Helical minibinder design against a bacterial NIPSNAP family protein

The binder covers a stretch of β-sheet on a bacterial NIPSNAP family containing protein, along with an adjoining loop and the helix and tail at the target's C-terminus. This surface mixes hydrophobic side chains with polar and acidic ones. Every structure and binding outcome described here is computed, and none has been measured.

Target sequence: MRVVEILLYTLKTGTGGEFHKLMQEISVPLQRSVGMDVVAFGNSLHDPDAYYLIRSYDNVDHLSSSQDAFYKSDAWRNGPRAEIIERIGTRLKSVVSLTSDAIEELRRAGM

Starting binder, 88 residues: SKKELYEKKAKENKKILKEQIKDFKELKEGLKKKDPEKAKNIQLEIDVLKEALKQVSPKSMASPLAAVILVRIIMANYWIEQFKKELN

In the starting model, binder helix 4 runs from the target's C-terminal helix (D101 to A109) across the strands that carry target L8, Y52 and L92. Binder helix 2 meets the target loop at H46 and D47. Each design is made from the best design so far and compared with it. All substitutions are in the binder, and target residues are labelled as such.

1. L70K places a lysine on helix 4, where the leucine has no consistent contact with the target. Predicted binding is about the same, and the starting design stays in place. K70 reaches target V96, while Y78 loses its hydrogen bond to the backbone of target R91. Lysine's long aliphatic stem can rest against a valine, but the contact appears to be worth little.

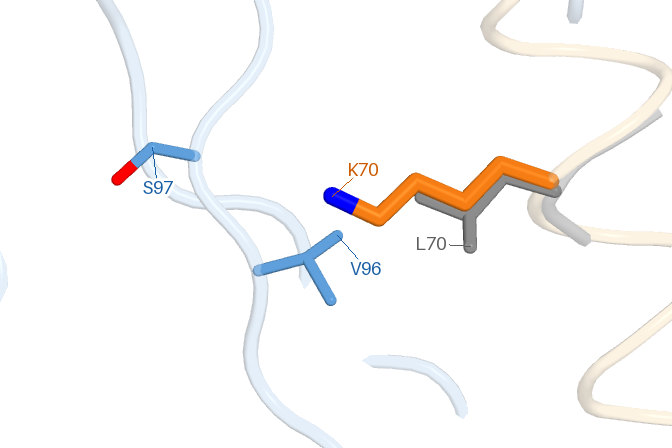
L70K beside target V96 and S97, with the old side chain in gray, the new one in orange and target residues in blue. Each close-up shows one of several predicted models, with close polar atoms joined by dashes; some don't hold up in repeat predictions, and the text doesn't count them.

2. W79V shrinks a helix 4 tryptophan that lies against target L8, Y9, H46, A50 and Y51 and hydrogen bonds to target S44. The design is predicted to bind far more weakly and is dropped. V79 touches only target H46. Elsewhere, E45 leaves that histidine and Y78 loses its bond to the target backbone. A valine is probably too short to span the sheet and loop as the indole ring does.

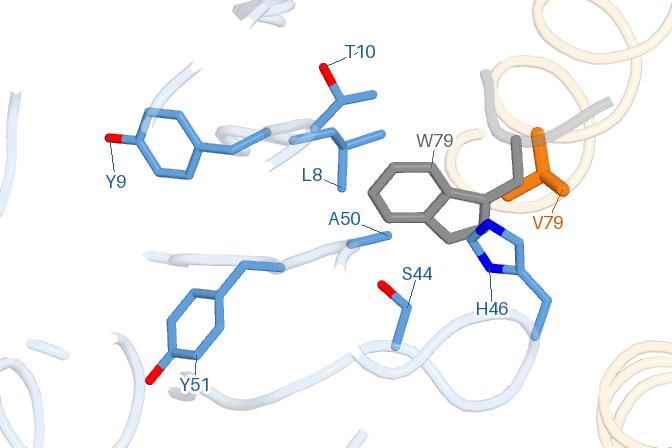
W79V among target L8, Y9, S44, H46, A50 and Y51.

3. Y78Q changes the neighboring tyrosine, which contacts target L8 and L92 and hydrogen bonds to target T90 and the backbone of target R91. This is predicted to impair binding greatly, so the tyrosine stays. Q78 still meets both leucines but makes neither hydrogen bond, and W79 loses target Y51. Although glutamine can form hydrogen bonds, it seems unable to replace a hydroxyl held in position by a rigid ring.

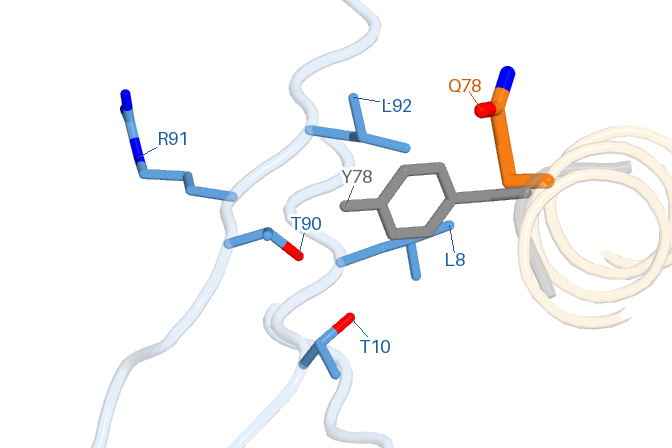
Y78Q with target L8, T90, R91 and L92.

4. L44N puts an amide on helix 2 in place of a leucine that only grazes target L45. Predicted binding is stronger, making this the best design so far. N44 settles against target L45, R72 gains a hydrogen bond to the backbone of target M111, and W79 loses its bond to target S44. A more compact, polar residue may let helix 2 sit more comfortably beside the loop.

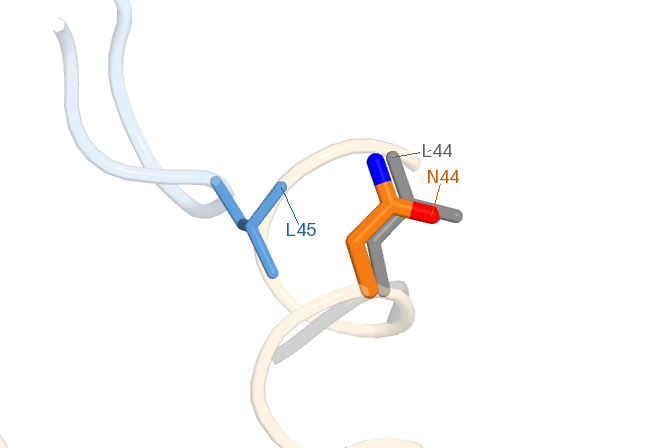
L44N next to target L45.

5. L31F+F83L alters a helix 1 leucine with no regular target contact and a helix 4 phenylalanine that rests on target H46. The pair ranks higher, and both substitutions are carried forward with L44N. F31 stays off the interface and L83 keeps the histidine contact. V71 gains target I6, although E86 comes near the like-charged target D47 and R72 loses its backbone hydrogen bond. A small resettling of the helices could be responsible, but neither substitution can be credited separately.

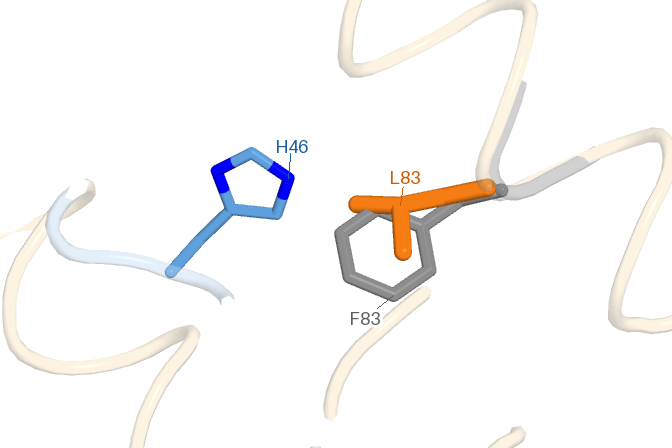
F83L alongside target H46.

6. R72Y replaces a helix 4 arginine that leans on M111, the target's last residue. The result is weaker predicted binding, and the arginine is retained. Y72 also touches target M111, but M75 no longer does, and V71 loses target I6 while E45 regains target H46. The stiff ring may fit the target's tail less well than a flexible arginine, disturbing the packing nearby.

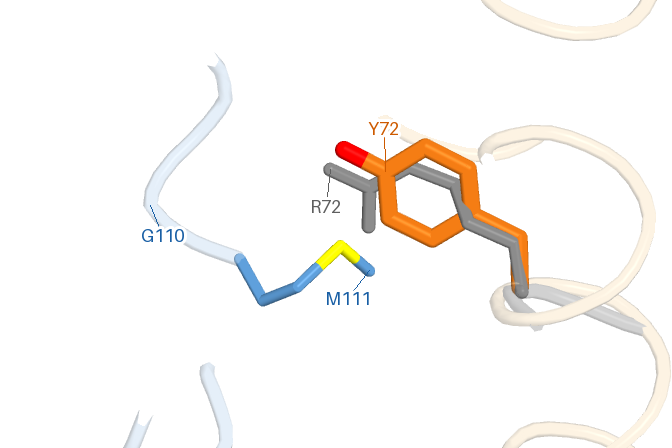
R72Y at target G110 and M111.

7. I42Y+V48Y introduces tyrosines on helix 2, where I42 brushes target H46 and V48 contacts target L45. The design ranks about level with the best design so far and is not adopted. Y42, F24 and E45 all meet target H46, Y48 meets target L45, and N44 hydrogen bonds to that leucine's backbone. These contacts may be offset by the loss of the K38 salt bridge to target D47, the Y78 bond to target R91 and the L83 contact with target H46.

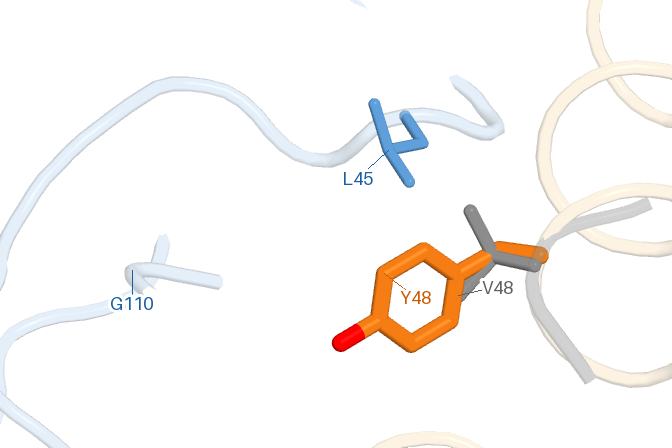
V48Y with target L45 and G110.

8. N44L+P64I+Y78R changes the helix 2 contact with target L45, the helix 4 proline against target D101 and E105, and the tyrosine bonded to target T90 and R91. It ranks far lower and is discarded. The binder cannot be placed reliably on the target, so its new contacts are unknown. Removing Y78 is a plausible cause given design 3, though the other substitutions may contribute.

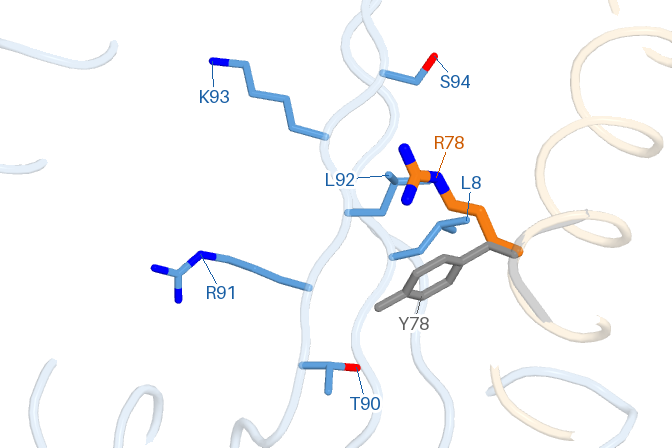
Y78R, overlaid on the earlier design's pose, with target L8, T90, R91 and L92.

9. M75V shortens a methionine in the middle of helix 4 that nestles among target L8, Y52 and M111. Predicted binding is much weaker, and M75 is kept. V75 holds on to target L8 and M111 but misses target Y52. R72 also trades its contact with target M111 for a hydrogen bond to the backbone of target G110. The site likely needs methionine's reach as well as its hydrophobicity.

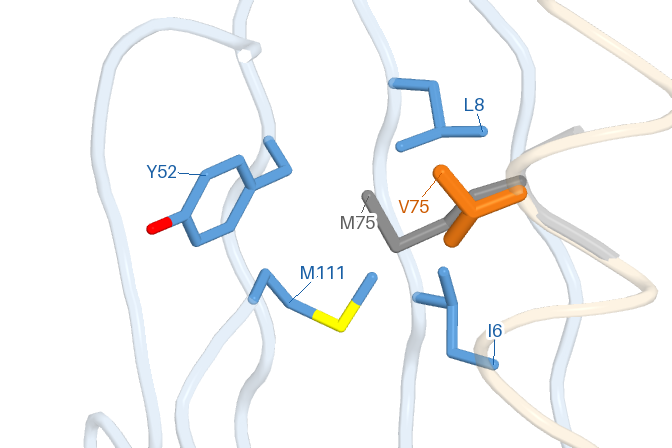
M75V amid target I6, L8, Y52 and M111.

10. V48F+I74T+W79S alters the helix 2 valine on target L45, a helix 4 isoleucine on target I6, and the tryptophan bridging the target's sheet and loop. Together they are predicted to impair binding severely, and none is kept. F48 stays on target L45 although N44 leaves it, T74 only skims target L8, and S79 is confined to target H46, with which it forms a hydrogen bond. As in design 2, the missing indole could account for much of the decline, but it is not isolated here.

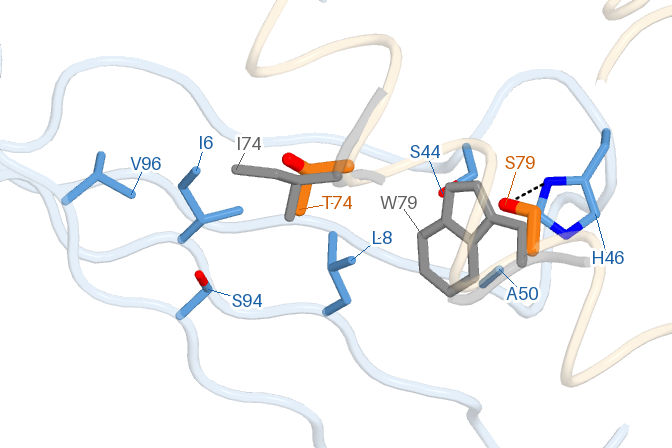
W79S and I74T with target I6, L8, S44, H46 and A50.

11. V68T+V71R+Y78F falls entirely on helix 4. V68 contacts target E105, L106 and A109, V71 contacts target I6, L106 and M111, and Y78 bonds to target T90 and R91. The combination is predicted to bind far more weakly and is set aside. No dependable binding geometry emerges. Adding polarity and charge around target L106 could be costly, as could deleting the tyrosine hydroxyl, and these effects cannot be separated.

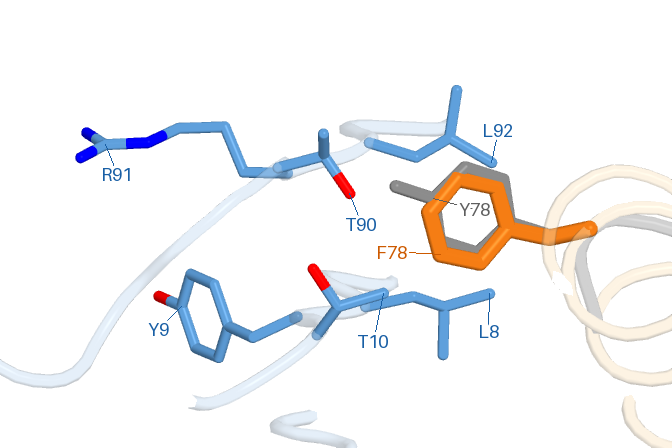
Y78F near target L8, T10, T90, R91 and L92.

12. Q20N+L27A+L70K combines two smaller side chains on helix 1 with the helix 4 lysine from design 1. None of the replaced residues has a lasting target contact. The set is predicted to improve binding and becomes the best design so far. N20 and A27 remain off the interface, K70 meets target V96, E45 returns to target H46, and R72 hydrogen bonds to the backbone of target G110. Since L70K alone made little difference earlier, an indirect effect of helix 1 on the binder's shape is plausible.

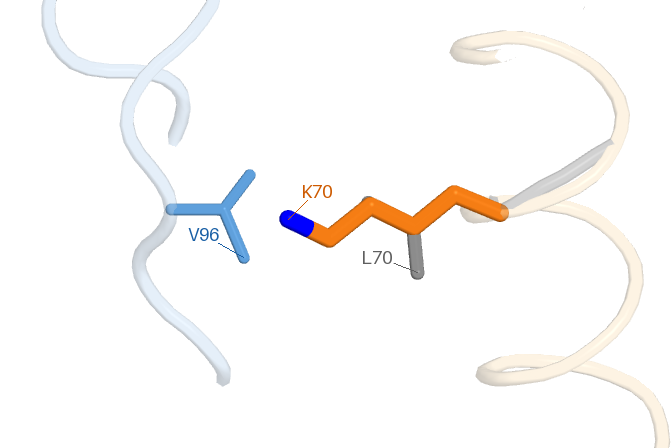
L70K next to target V96.

13. W79Q puts glutamine in place of the tryptophan, which now lies against target L8, Y9, S44, H46, A50 and Y51. The design ranks far lower, so W79 remains. Q79 reaches only target H46, and both R72 and Y78 lose their hydrogen bonds to the target backbone. With valine, serine and glutamine all losing the sheet contacts, the important feature appears to be the indole's broad, flat surface.

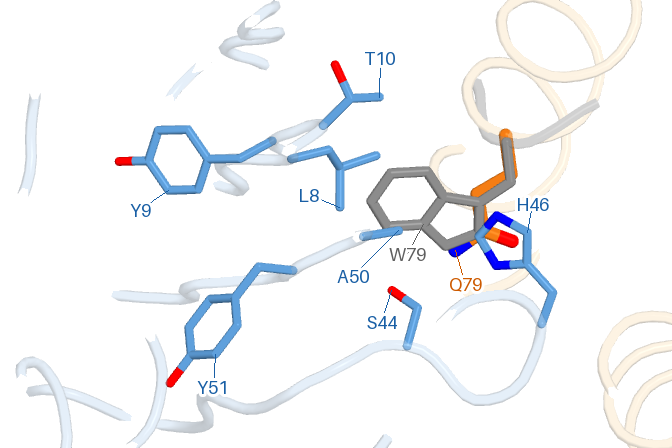
W79Q among target L8, Y9, S44, H46, A50 and Y51.

14. R72F+Y78F installs phenylalanines on helix 4, where R72 touches target M111 and bonds to target G110, and Y78 bonds to target T90 and R91. Predicted binding is far weaker, and neither substitution is taken forward. F72 rests on target M111 and F78 on target L8, R91 and L92, but their hydrogen bonds are gone. Q82 picks up a bond to target T90, and V48 leaves target L45. Ring packing seems a poor replacement for the polar contacts, although each position's share is unknown.

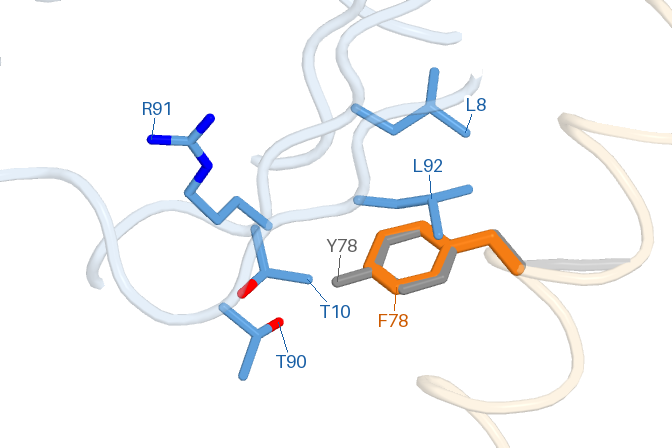
Y78F with target L8, T90, R91 and L92.

15. F24Y+M75D+L83N changes a helix 1 residue with no persistent target contact, the methionine among target L8, Y52 and M111, and the helix 4 leucine on target H46. This design is predicted to bind much more weakly and is dropped. D75 retains only target M111, N83 disengages from the target, and Y24 just brushes target H46. A short, charged aspartate in a hydrophobic site is a likely cause, consistent with design 9, but the other substitutions may add to the loss.

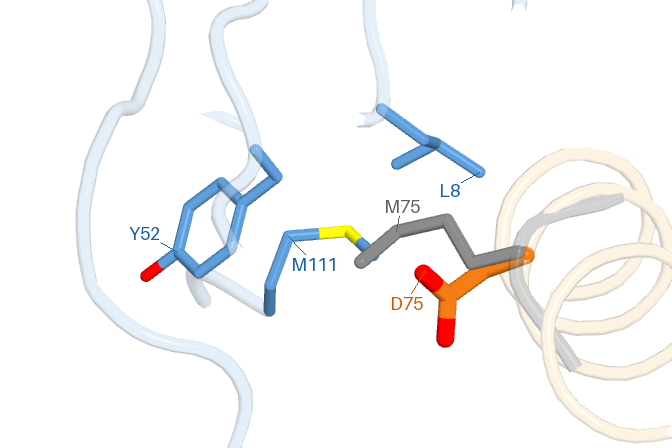
M75D with target L8, Y52 and M111.

16. P64M+R72M replaces the helix 4 proline against target D101 and E105 and the arginine at target G110 and M111. The pair ranks far lower and is not retained. M64 adds a contact with target A102, whereas M72 loses the hydrogen bond and hardly reaches target M111. M75 also loses target M111, and Y78 its backbone bond. The loosened packing at the target's tail echoes design 6, though losing a rigid proline early in the helix may matter too.

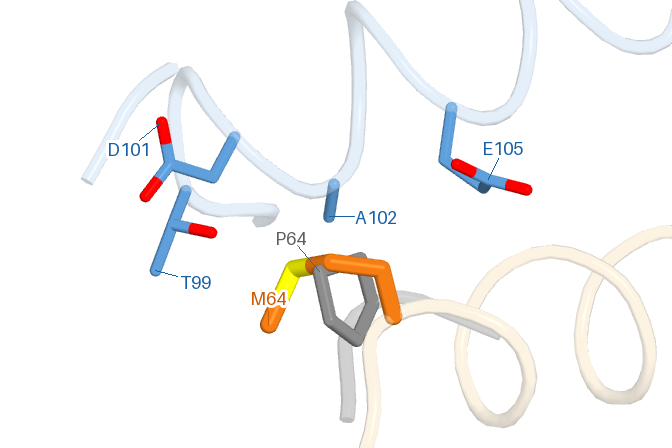
P64M beside target T99, D101, A102 and E105.

17. K70L restores the original helix 4 leucine where the lysine touches target V96. Predicted binding is essentially unchanged, so the best design so far keeps K70. L70 has no consistent target contact, R72 and Y78 lose their bonds to the target backbone, and W79 regains its bond to target S44. Together with design 1, this suggests that the gain in design 12 comes from Q20N, L27A or both.

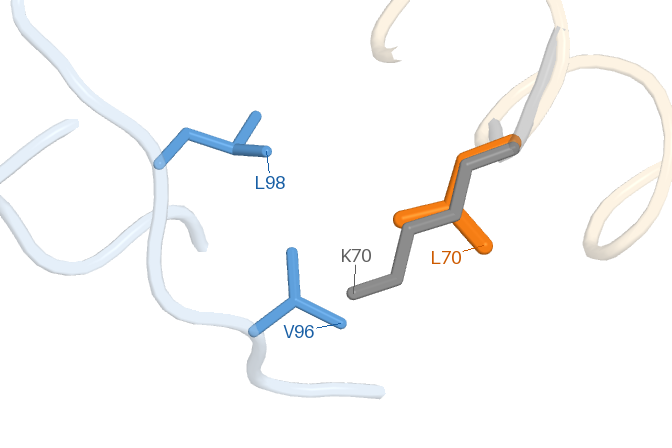
K70L near target V96 and L98.

The best design overall is design 12, which carries Q20N+L27A+L31F+L44N+L70K+F83L relative to the start. It ranks far higher than the starting binder, and its interface is predicted with confidence.

Final binder: SKKELYEKKAKENKKILKENIKDFKEAKEGFKKKDPEKAKNIQNEIDVLKEALKQVSPKSMASPLAAVIKVRIIMANYWIEQLKKELN

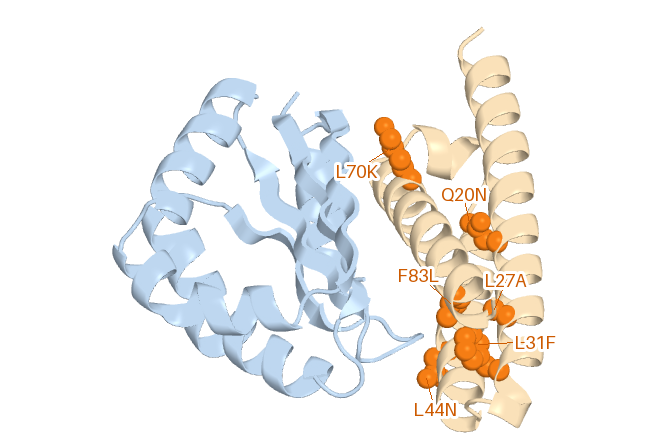
The final complex, with the target in pale blue, the binder in pale orange and the side chains that differ from the start as orange spheres.

The predictions favor a binder that presents M75, Y78 and W79 from one helix to the sheet around target L8. Position 75 appears to need a long hydrophobic side chain that reaches target Y52. Position 78 is best served by a ring with a hydroxyl for target T90, and position 79 by a large aromatic spanning sheet and loop. A single substitution at each is enough to weaken predicted binding sharply.

At the target's C-terminal end, the predictions favor a flexible, hydrogen-bonding arginine at binder position 72. The compact, nonpolar P64, V68 and V71 are sensible to keep, although they are changed only in combinations. Beside the target loop, asparagine ranks above leucine at binder position 44, while position 70 on helix 4 accepts either lysine or leucine. The other predicted gains come from combinations that include helix 1 substitutions, so positions away from the interface deserve attention. Extra aromatic bulk on helix 2 brings no predicted benefit. The changes to avoid are shrinking or charging the side chains at 75, 78 and 79, and removing the hydrogen-bonding groups at 72 and 78.